Mutating a minibinder against a Microbacterium GGDEF domain-containing protein

The site on this GGDEF domain-containing protein from Microbacterium poses a mixed chemical problem. One helix presents arginines and a glutamate, while a second helix and the nearby loops offer methionine, proline and leucine among polar groups. A binder has to cover the greasy parts while accommodating the charges beside them. All structures and binding effects described here are computed, and none has been measured.

The target sequence is MPRTPSAPRPDPRVAVLGDPLPCLRELRAHPEAESFADVAEVCGGHSGAVVGVDATAAHTRAELRVQLRLLGDLGEELCRRLPRLEHLIVLVHRIALDAEEVRRECDTAARRIHTRLEQAGGRSVIVTAVLTDGCDDYARLAERVLARSRQAESLDAGVALMWREIAHTPIGMVAANDYL

The starting binder is MKPIEDLNPEERKERLIIYLKLYKAWLEEIVELGDDPEKTFKNVKYNFNKIQENFPDETTSEKFKEIGKLVENPSLESLKKIIEILEEILEEQ

Co-folded model of the target and the binder:
């Protein structure tokens, strides 16, 4: 049972896990991120969790919904392992399904997962899905994700966004505009 | 979340404060990352105007008028000044 020796350093802001998407390369290298191979290894004071979802094998909405439902299970486990978790951020890799259908499914799933975590454990976790279609600036994506994870207050509780919407405007600003 | 038209004055103020904090954090990011202000100011201006459109009675002070002038002048200096003014507005809360 390991214990911090004298003055433990704070854990990095985000825990990174899930599918090893290429767009996560810059975030995985970032000093504010710590990567885990498996949720069973996740522990610490991370306030954000970033999960890669490779949805390229999902050819139907039903198959996508299965992946999104498993994400809810993962969210509950992350809440148990990360007592300070405030943000769950999901990066969804490009798939063959219609982009607007995927966005709607992810948007619905993000809200459902938020509600689920609140009902299951009393945890208020903001859930954000980002469809990474067209993203060629992985350093910018990492900064968008980290900025979202730092957000202490939010008007939204769950949202799905396309990369093109956040390439030049932060996730928090785009999400908040839907509440005007 | 309630539609903005259903908010009482205190709830409107709280929502505006959240928007201003997000907006300020974005401008700080632009400065920190060294993004070109001329490339970003179309969106910076657009989002300030949207805040004023949705909070017309709450954004009439001289400080907000000064921000409105500054979003017309894309520069690092303008961004830093807007950030300072936003800090002042938020401290008054």
């Amino acid at each position: 049972m390991p214990r911090t020796p004298s003055a433990p350093r704070p854990d990095p802001r985000v825990a990174v896990l899930g599918d090893p998407l290429p767009c996560l390369r810059e975030l995985r290298a970032h000093p504010e991120a710590e990567s885990f191979a498996d949720v069973a290894e996740v522990c610490g004071g991370h306030s954000g969790a970033v999960v890669g979802v490779d949805a390229t094998a999902a050819h139907t909405r039903a198959e996508l919904r299965v992946q999104l439902r498993l994400l809810g299970d993962l969210g509950e486990e992350l809440c148990r392992r990360l007592p300070r978790l405030e943000h769950l951020i999901v990066l969804v890799h490009r798939i063959a399904l219609d982009a607007e259908e995927v966005r709607r499914e992810c948007d619905t799933a993000a809200r459902r997962i938020h509600t689920r975590l609140e009902q299951a454990g009393g945890r208020s976790v903001i859930v954000t899905a980002v469809l990474t279609d067209g993203c060629d600036d992985y350093a910018r994506l990492a900064e968008r994700v980290l900025a979202r994870s730092r957000q202490a207050e939010s008007l939204d509780a769950g949202v799905a966004l396309m990369w093109r919407e956040i390439a030049h405007t932060p996730i928090g600003m785009v999400a908040a505009n839907d509440y005007l | 979340m309630k539609p903005i038209e259903d908010l009482n004055p205190e709830e409107r103020k709280e929502r505006l404060i959240i928007y201003l904090k997000l907006y300020k954090a974005w401008l700080e990011e632009i400065v920190e990352l060294g993004d070109d202000p001329e490339k970003t100011f179309k969106n910076v201006k657009y989002n300030f105007n949207k805040i004023q459109e949705n909070f017309p009675d709450e954004t009439t002070s001289e400080k907000f008028k000064e921000i409105g002038k500054l979003v017309e002048n894309p520069s690092l200096e303008s961004l830093k000044k807007i950030i300072e003014i936003l800090e002042e507005i938020l401290e008054e809360q």

The binder has 93 residues, so every residue numbered 140 or higher below belongs to the target. Each candidate is made from the incumbent, the best design so far, and compared with it.

The first candidate changes Leu22 to Asp. This leucine lies in the binder's first helix and rests against the target's Gln151. Predicted binding is far weaker, and the starting design remains the incumbent. No reliable bound arrangement emerges, so the aspartate's contacts cannot be described. A plausible cause is the loss of a nonpolar side chain, compounded by the cost of taking a charge out of water.

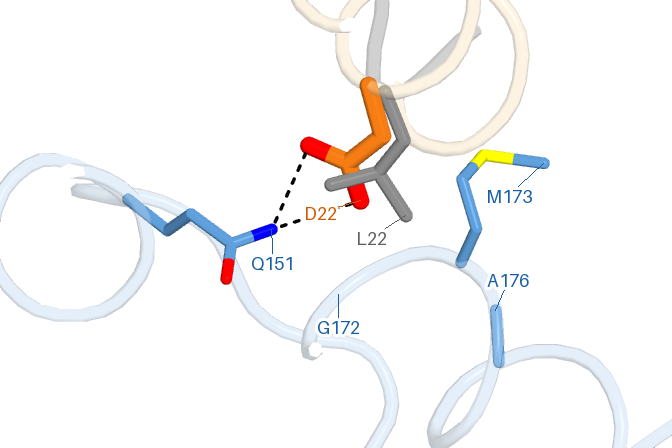
Leu22 to Asp, with the old side chain in gray, the new one in orange, and the target's Gln151, Gly172, Met173 and Ala176 in blue. Throughout, dashed lines are the polar contacts of just the one model drawn; the discussion ignores those that don't recur across predictions.

The next candidate combines Met1 to Leu, Tyr23 to Phe and Phe55 to Tyr. Met1, at the binder's tip, lies against the target's Leu155 and Tyr179. Tyr23 in the first helix contacts Met173, and Phe55 in a loop only grazes Leu180. The modelled interaction is essentially unchanged, and the mutations are dropped. Each new residue keeps its predecessor's contacts, as suits such conservative swaps, although the binder's Lys50 stops packing against Asn177.

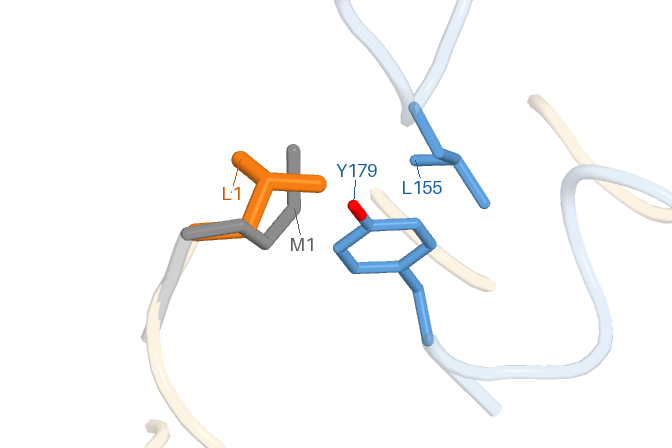
Met1 to Leu, beside the target's Leu155 and Tyr179.

Asn43 to His alters a residue in the binder's second helix that only brushes the target's His168 and Thr169. The modelled interaction gets stronger, and this candidate becomes the incumbent. His43 now lies against His168. Its ring is broader than the asparagine amide while still polar, which probably lets it turn a glancing touch into useful packing.

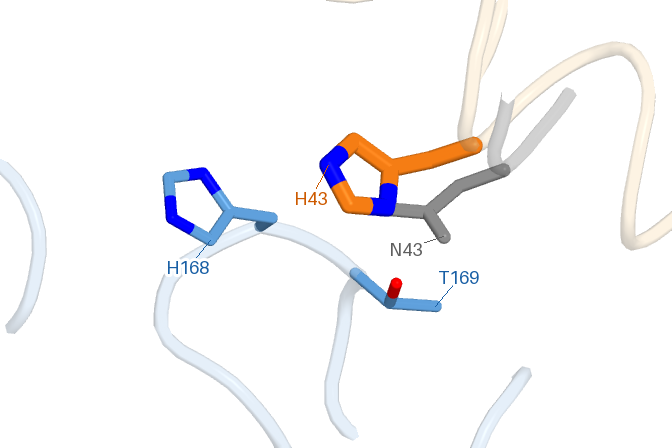
Asn43 to His, near the target's His168 and Thr169.

Met1 to His replaces the terminal methionine that contacts the target's Leu155 and Tyr179. Predicted binding stays about level, so Met1 remains. The histidine keeps both partners and adds a hydrogen bond to the backbone of Leu155. At a chain end, such a bond may do little more than replace one made to water.

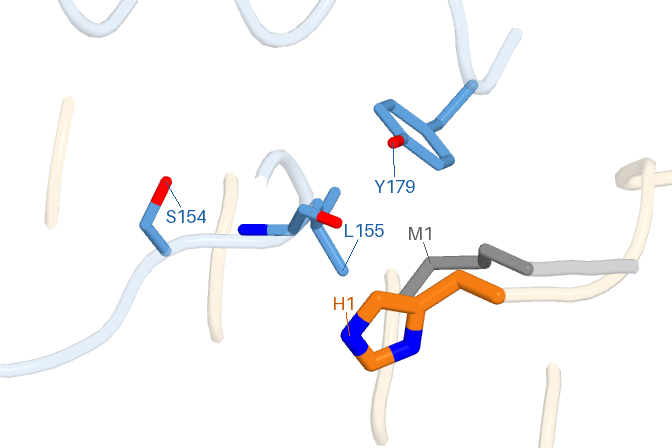
Met1 to His, with the target's Ser154, Leu155 and Tyr179.

Leu22 to Gly removes the side chain that sits against the target's Gln151. The modelled interaction gets much weaker, and the leucine stays. Gly22 makes only faint contact with Met173. Elsewhere, the binder's Asn47 gains a hydrogen bond to Asn177, and its Arg15 loses one to the Tyr179 backbone. Since glycine carries no charge, the likely problem it shares with aspartate is the missing nonpolar bulk, and both are also poorer helix formers than leucine.

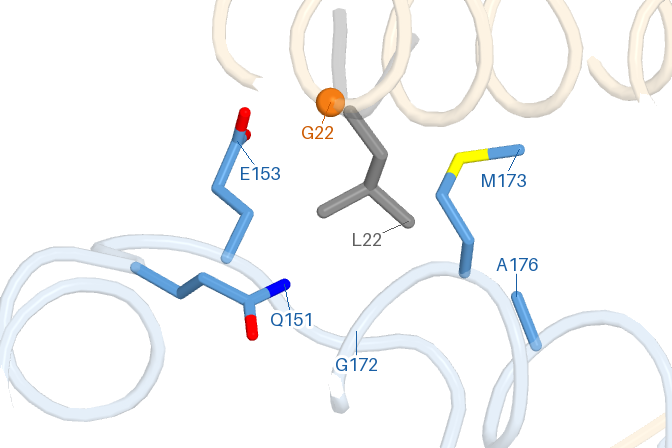
Leu22 to Gly, among target residues including Gln151, Met173 and Ala176.

Glu29 to Gln neutralizes a first-helix residue that forms a salt bridge with the target's Arg144. There is no appreciable change in predicted binding, and the incumbent stands. Gln29 only skims Glu143, Arg144 and Ala147, while the binder's Leu22 picks up contact with Gly172. In this background the salt bridge seems dispensable, or its loss is offset.

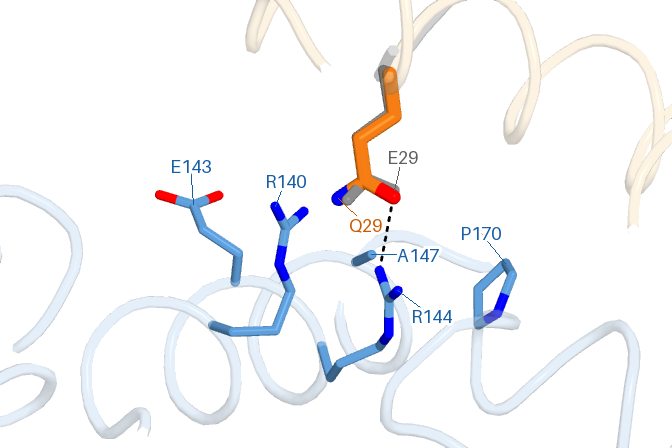
Glu29 to Gln, near the target's Glu143, Arg144 and Ala147.

Leu33 to Phe puts an aromatic ring where the first helix presses a leucine against the target's Glu143. Predicted binding is weaker, so Leu33 is retained. The phenylalanine finds no lasting contact with the target. A larger side chain does not necessarily cover more surface, and this rigid, flat ring probably cannot settle where the branched leucine does.

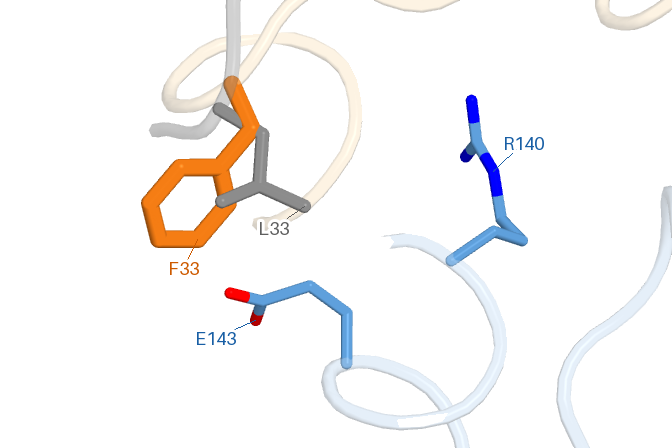
Leu33 to Phe, with the target's Arg140 and Glu143.

Another candidate brings together Met1 to His, Glu32 to Lys and Asn54 to Ser. Met1 contacts the target's Leu155 and Tyr179, Glu32 in the first helix has no regular partner on the target, and Asn54 in the second helix touches Leu180. The modelled interaction gets stronger, and all three mutations enter the incumbent. His1 again keeps its packing and bonds to the Leu155 backbone, Ser54 stays against Leu180, and the binder's Tyr19 gains a hydrogen bond to the Leu180 backbone. Lys32 lands near the target's Arg150, a pairing of like charges that would normally be unfavorable. His1 made no clear difference alone, so the gain probably involves the other mutations or the combination, but no single one can be credited.

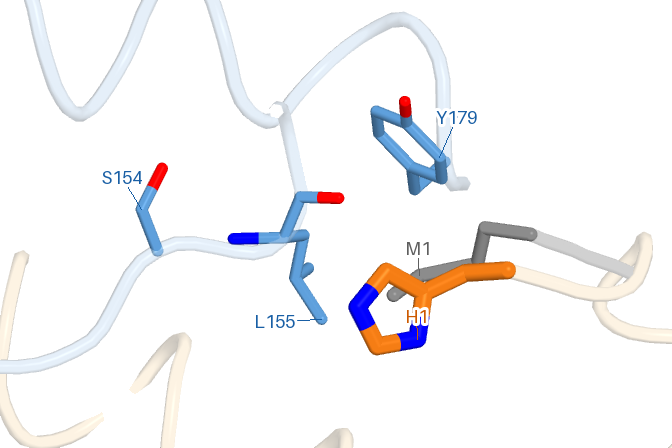
Met1 to His, shown with the target's Ser154, Leu155 and Tyr179.

Glu29 to Gln is now tried on this new incumbent, where the glutamate still pairs with the target's Arg144. This time predicted binding is weaker, and Glu29 stays. The glutamine forms hydrogen bonds to Arg144 and the Glu143 backbone, but these apparently do not replace the charge attraction. Perhaps, with the binder's nearby Glu32 now a lysine, the remaining negative charge matters more. A mutation's effect can depend on the sequence around it.

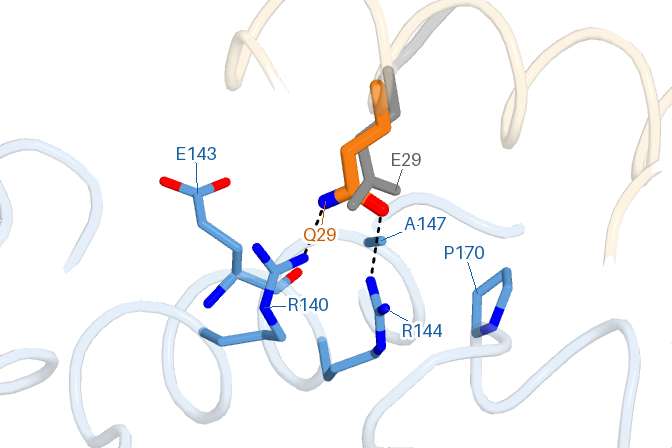
Glu29 to Gln, alongside the target's Arg140, Glu143 and Arg144.

Gln93 to Asn shortens the side chain of the binder's C-terminal residue, which has no persistent contact with the target. The modelled interaction holds steady, and the mutation is not kept. Asn93 likewise stays clear of the target, so the swap presumably has little to act on.

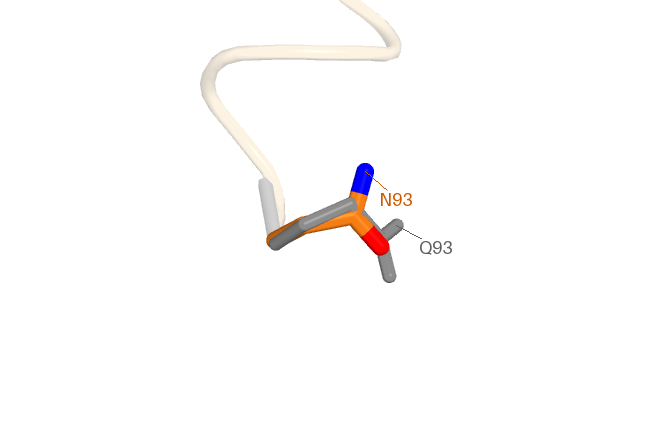
Gln93 to Asn, with no target residue close enough to be drawn.

His43 to Glu exchanges the ring that lies against the target's His168 for a carboxylate. The modelled interaction gets weaker, leaving His43 in place. Glu43 loses the His168 contact and merely grazes Thr169. Asparagine also made only slight contact here, which suggests that the ring supplies packing that neither of these polar alternatives can.

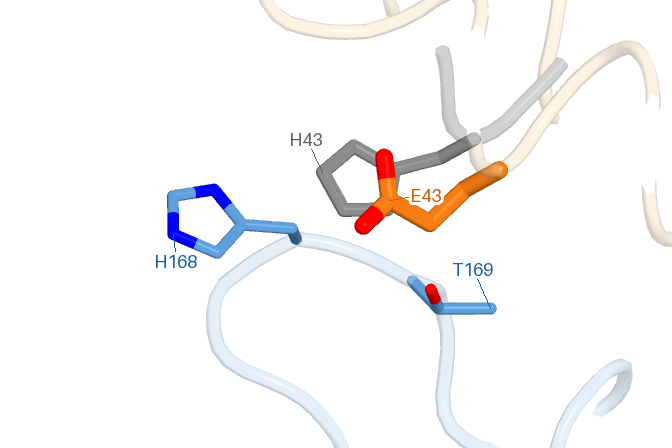
His43 to Glu, next to the target's His168 and Thr169.

Trp26 to Met changes a large aromatic residue in the first helix that covers the target's Thr169, Pro170 and Met173. Predicted binding is stronger, and Met26 joins the incumbent. The binder shifts on the target, with the methionine lying against Pro170, Gly172 and Met173. The binder's Leu27 now reaches Met173, and Glu29 adds packing against Ala147 and Pro170. Toward the N-terminus, His1 lets go of Tyr179, Ile4 of Leu180 and Arg15 of Leu155. The slimmer, more flexible side chain probably lets the middle of the helix fit more closely, repaying the contacts lost at its end.

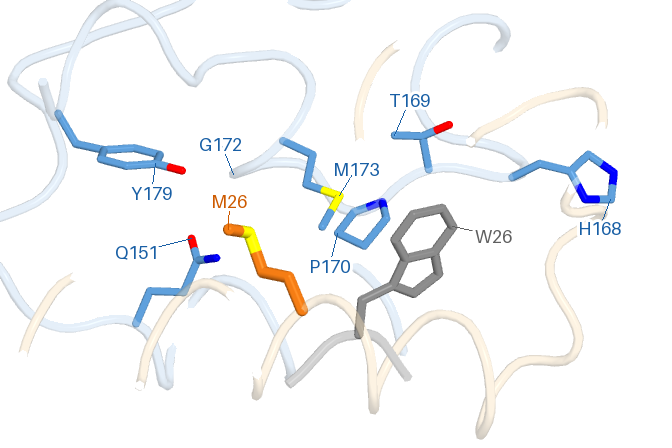
Trp26 to Met, with target residues including Thr169, Pro170, Gly172 and Met173.

Glu29 to Gln, Val31 to Ile and Glu38 to Gln are tried together. Glu29 pairs with the target's Arg144 and touches Ala147 and Pro170, while Val31 in the first helix and Glu38 in the second have no sustained target contact. Predicted binding weakens, and none of the three is adopted. Gln29 keeps Pro170 but holds Arg144 only by a hydrogen bond, and the other two remain out of contact. The binder moves, so that its Arg15 and Ile18 reach Leu155 and Tyr19 bonds to the Ala176 backbone. Meanwhile Tyr23 and Leu27 leave Met173, and Met26 leaves Gly172. The lost salt bridge is a reasonable suspect, though this candidate does not isolate it.

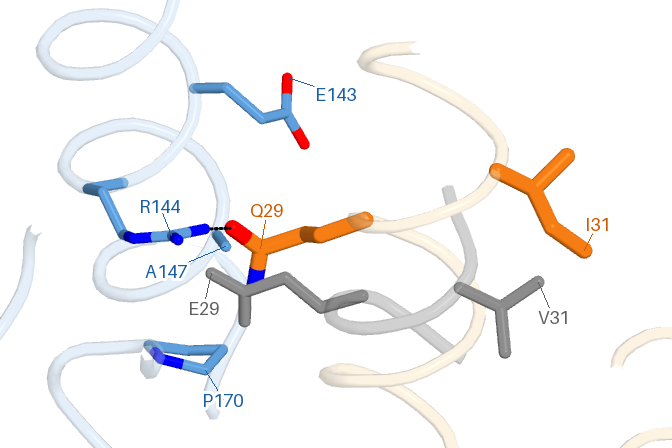
Glu29 to Gln and Val31 to Ile, with the target's Glu143, Arg144, Ala147 and Pro170.

A different trio is Glu14 to Lys, Glu29 to Gln and Phe64 to Tyr. Of the old residues, only Glu29 steadily engages the target, through Arg144, Ala147 and Pro170. Glu14 is in the first helix and Phe64 in the third. The result is a weaker modelled interaction, and the incumbent is unchanged. Gln29 again hydrogen-bonds to Arg144 and touches Pro170, while Lys14 and Tyr64 find no partner. As the binder shifts, Arg15 reaches Leu155 and Tyr19 reaches Ala176, but Met26 and Leu27 both lose Met173. The mutation shared by the two trios is the likeliest cause.

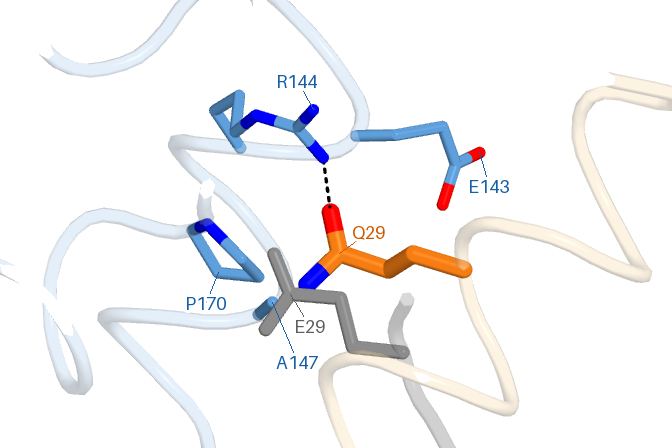
Glu29 to Gln, facing the target's Glu143, Arg144, Ala147 and Pro170.

Glu29 to Gln is then made alone on the same incumbent, altering the residue that contacts the target's Arg144, Ala147 and Pro170. Predicted binding is weaker, so the glutamate is kept. Gln29 makes the same hydrogen bond to Arg144 and stays against Pro170, while the binder's Leu27 loses Met173 and Asp36 loses His168. This mutation could therefore account for the decline of both trios. In this background, the charge pair seems to help hold neighboring contacts in place.

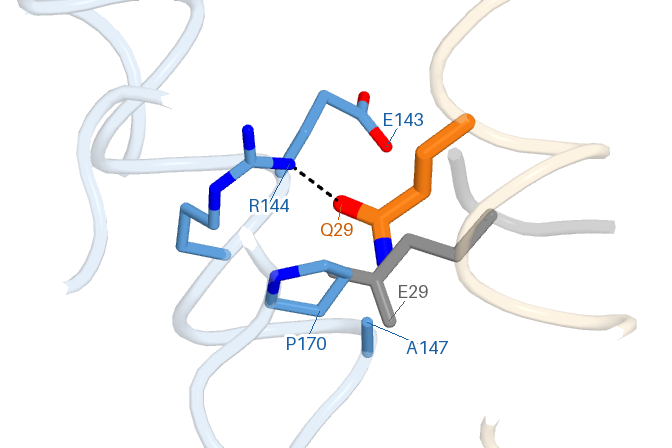
Glu29 to Gln, close to the target's Arg144, Ala147 and Pro170.

Leu33 to His replaces a leucine that now lies against the target's Glu143 and Arg144 and hydrogen-bonds through its backbone to Arg140. The modelled interaction gets far weaker, and Leu33 stays. His33 keeps the backbone bond and the Glu143 contact, and even forms a hydrogen bond to Arg144. However, the binder's Met26 loses Pro170, Leu27 loses Met173, and Asp36 loses its backbone bond to His168. Together with the phenylalanine result, this suggests that a flat ring fits poorly here, whether polar or not.

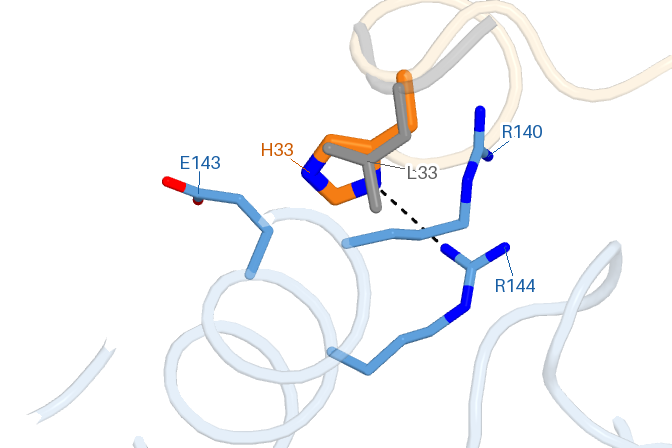
Leu33 to His, with the target's Arg140, Glu143 and Arg144.

Ile4 to Val trims a residue in the binder's N-terminal loop that no longer has a stable target contact. Predicted binding is much the same, and Ile4 remains. The valine makes no lasting contact either, so the missing carbon probably matters little to the interface.

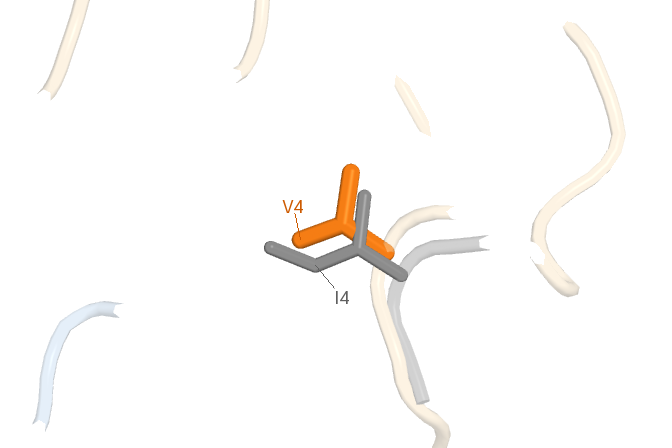
Ile4 to Val, with no target residue within drawing range.

Thr60 to Ser removes a methyl group from a binder loop residue that does not engage the target. The modelled interaction shows no real change, and the incumbent stands. Ser60 also lacks a target partner, which likely explains the indifference.

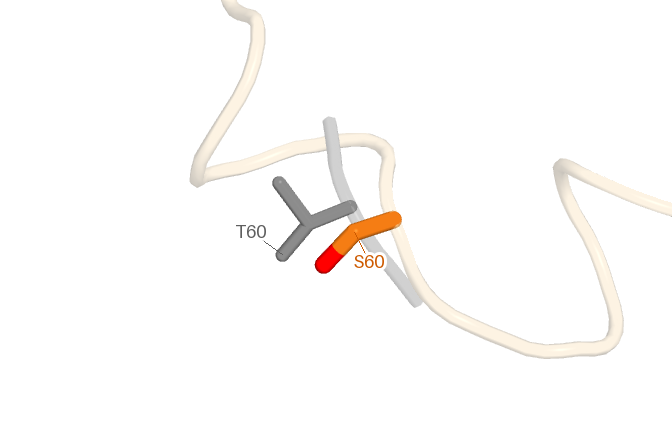
Thr60 to Ser, with no target residue near enough to show.

The best design overall carries Met1 to His, Trp26 to Met, Glu32 to Lys, Asn43 to His and Asn54 to Ser. Its predicted binding is far stronger than that of the starting design, and its interface is modelled with confidence.

Its sequence is HKPIEDLNPEERKERLIIYLKLYKAMLEEIVKLGDDPEKTFKHVKYNFNKIQESFPDETTSEKFKEIGKLVENPSLESLKKIIEILEEILEEQ

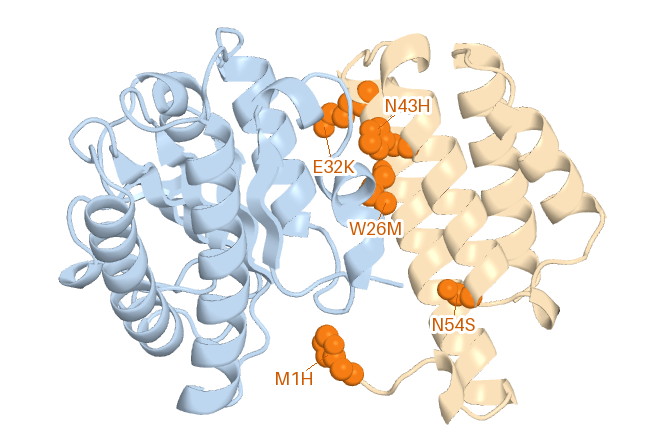
The final complex, with the target in pale blue, the binder in pale orange, and the side chains that differ from the start as orange spheres.

The predictions favor a binder that closely covers the target's Pro170 and Met173. Binder residues Met26 and Ile30 touch both, while Tyr23, Leu27 and Val44 gather around Met173. At position 26, flexible methionine is preferred to bulky tryptophan. Position 43 favors histidine over asparagine or glutamate, and its ring ends up against Thr169, Met173 and Val174. Leucine is favored at position 22, which finally rests on Leu155, and at position 33, against Glu143 and Arg144.

Beside this nonpolar center, the predictions favor negative charge facing the target's arginines. The binder's Glu29 pairs with Arg144, and Asp35 with both Arg140 and Arg144. Hydrogen bonds from the binder's Tyr19, Asp36, Thr40, Tyr46 and Asn47 complete the modelled interface, although these positions, like Asp35, were never varied.

The changes to avoid, according to the predictions, are aspartate or glycine at 22, phenylalanine or histidine at 33, glutamate at 43, and neutral glutamine at 29, which is tolerated only in an early background. Conservative swaps away from the interface offer no predicted gain, and an extra hydrogen bond is unlikely to repay the loss of a well-placed salt bridge or close nonpolar packing.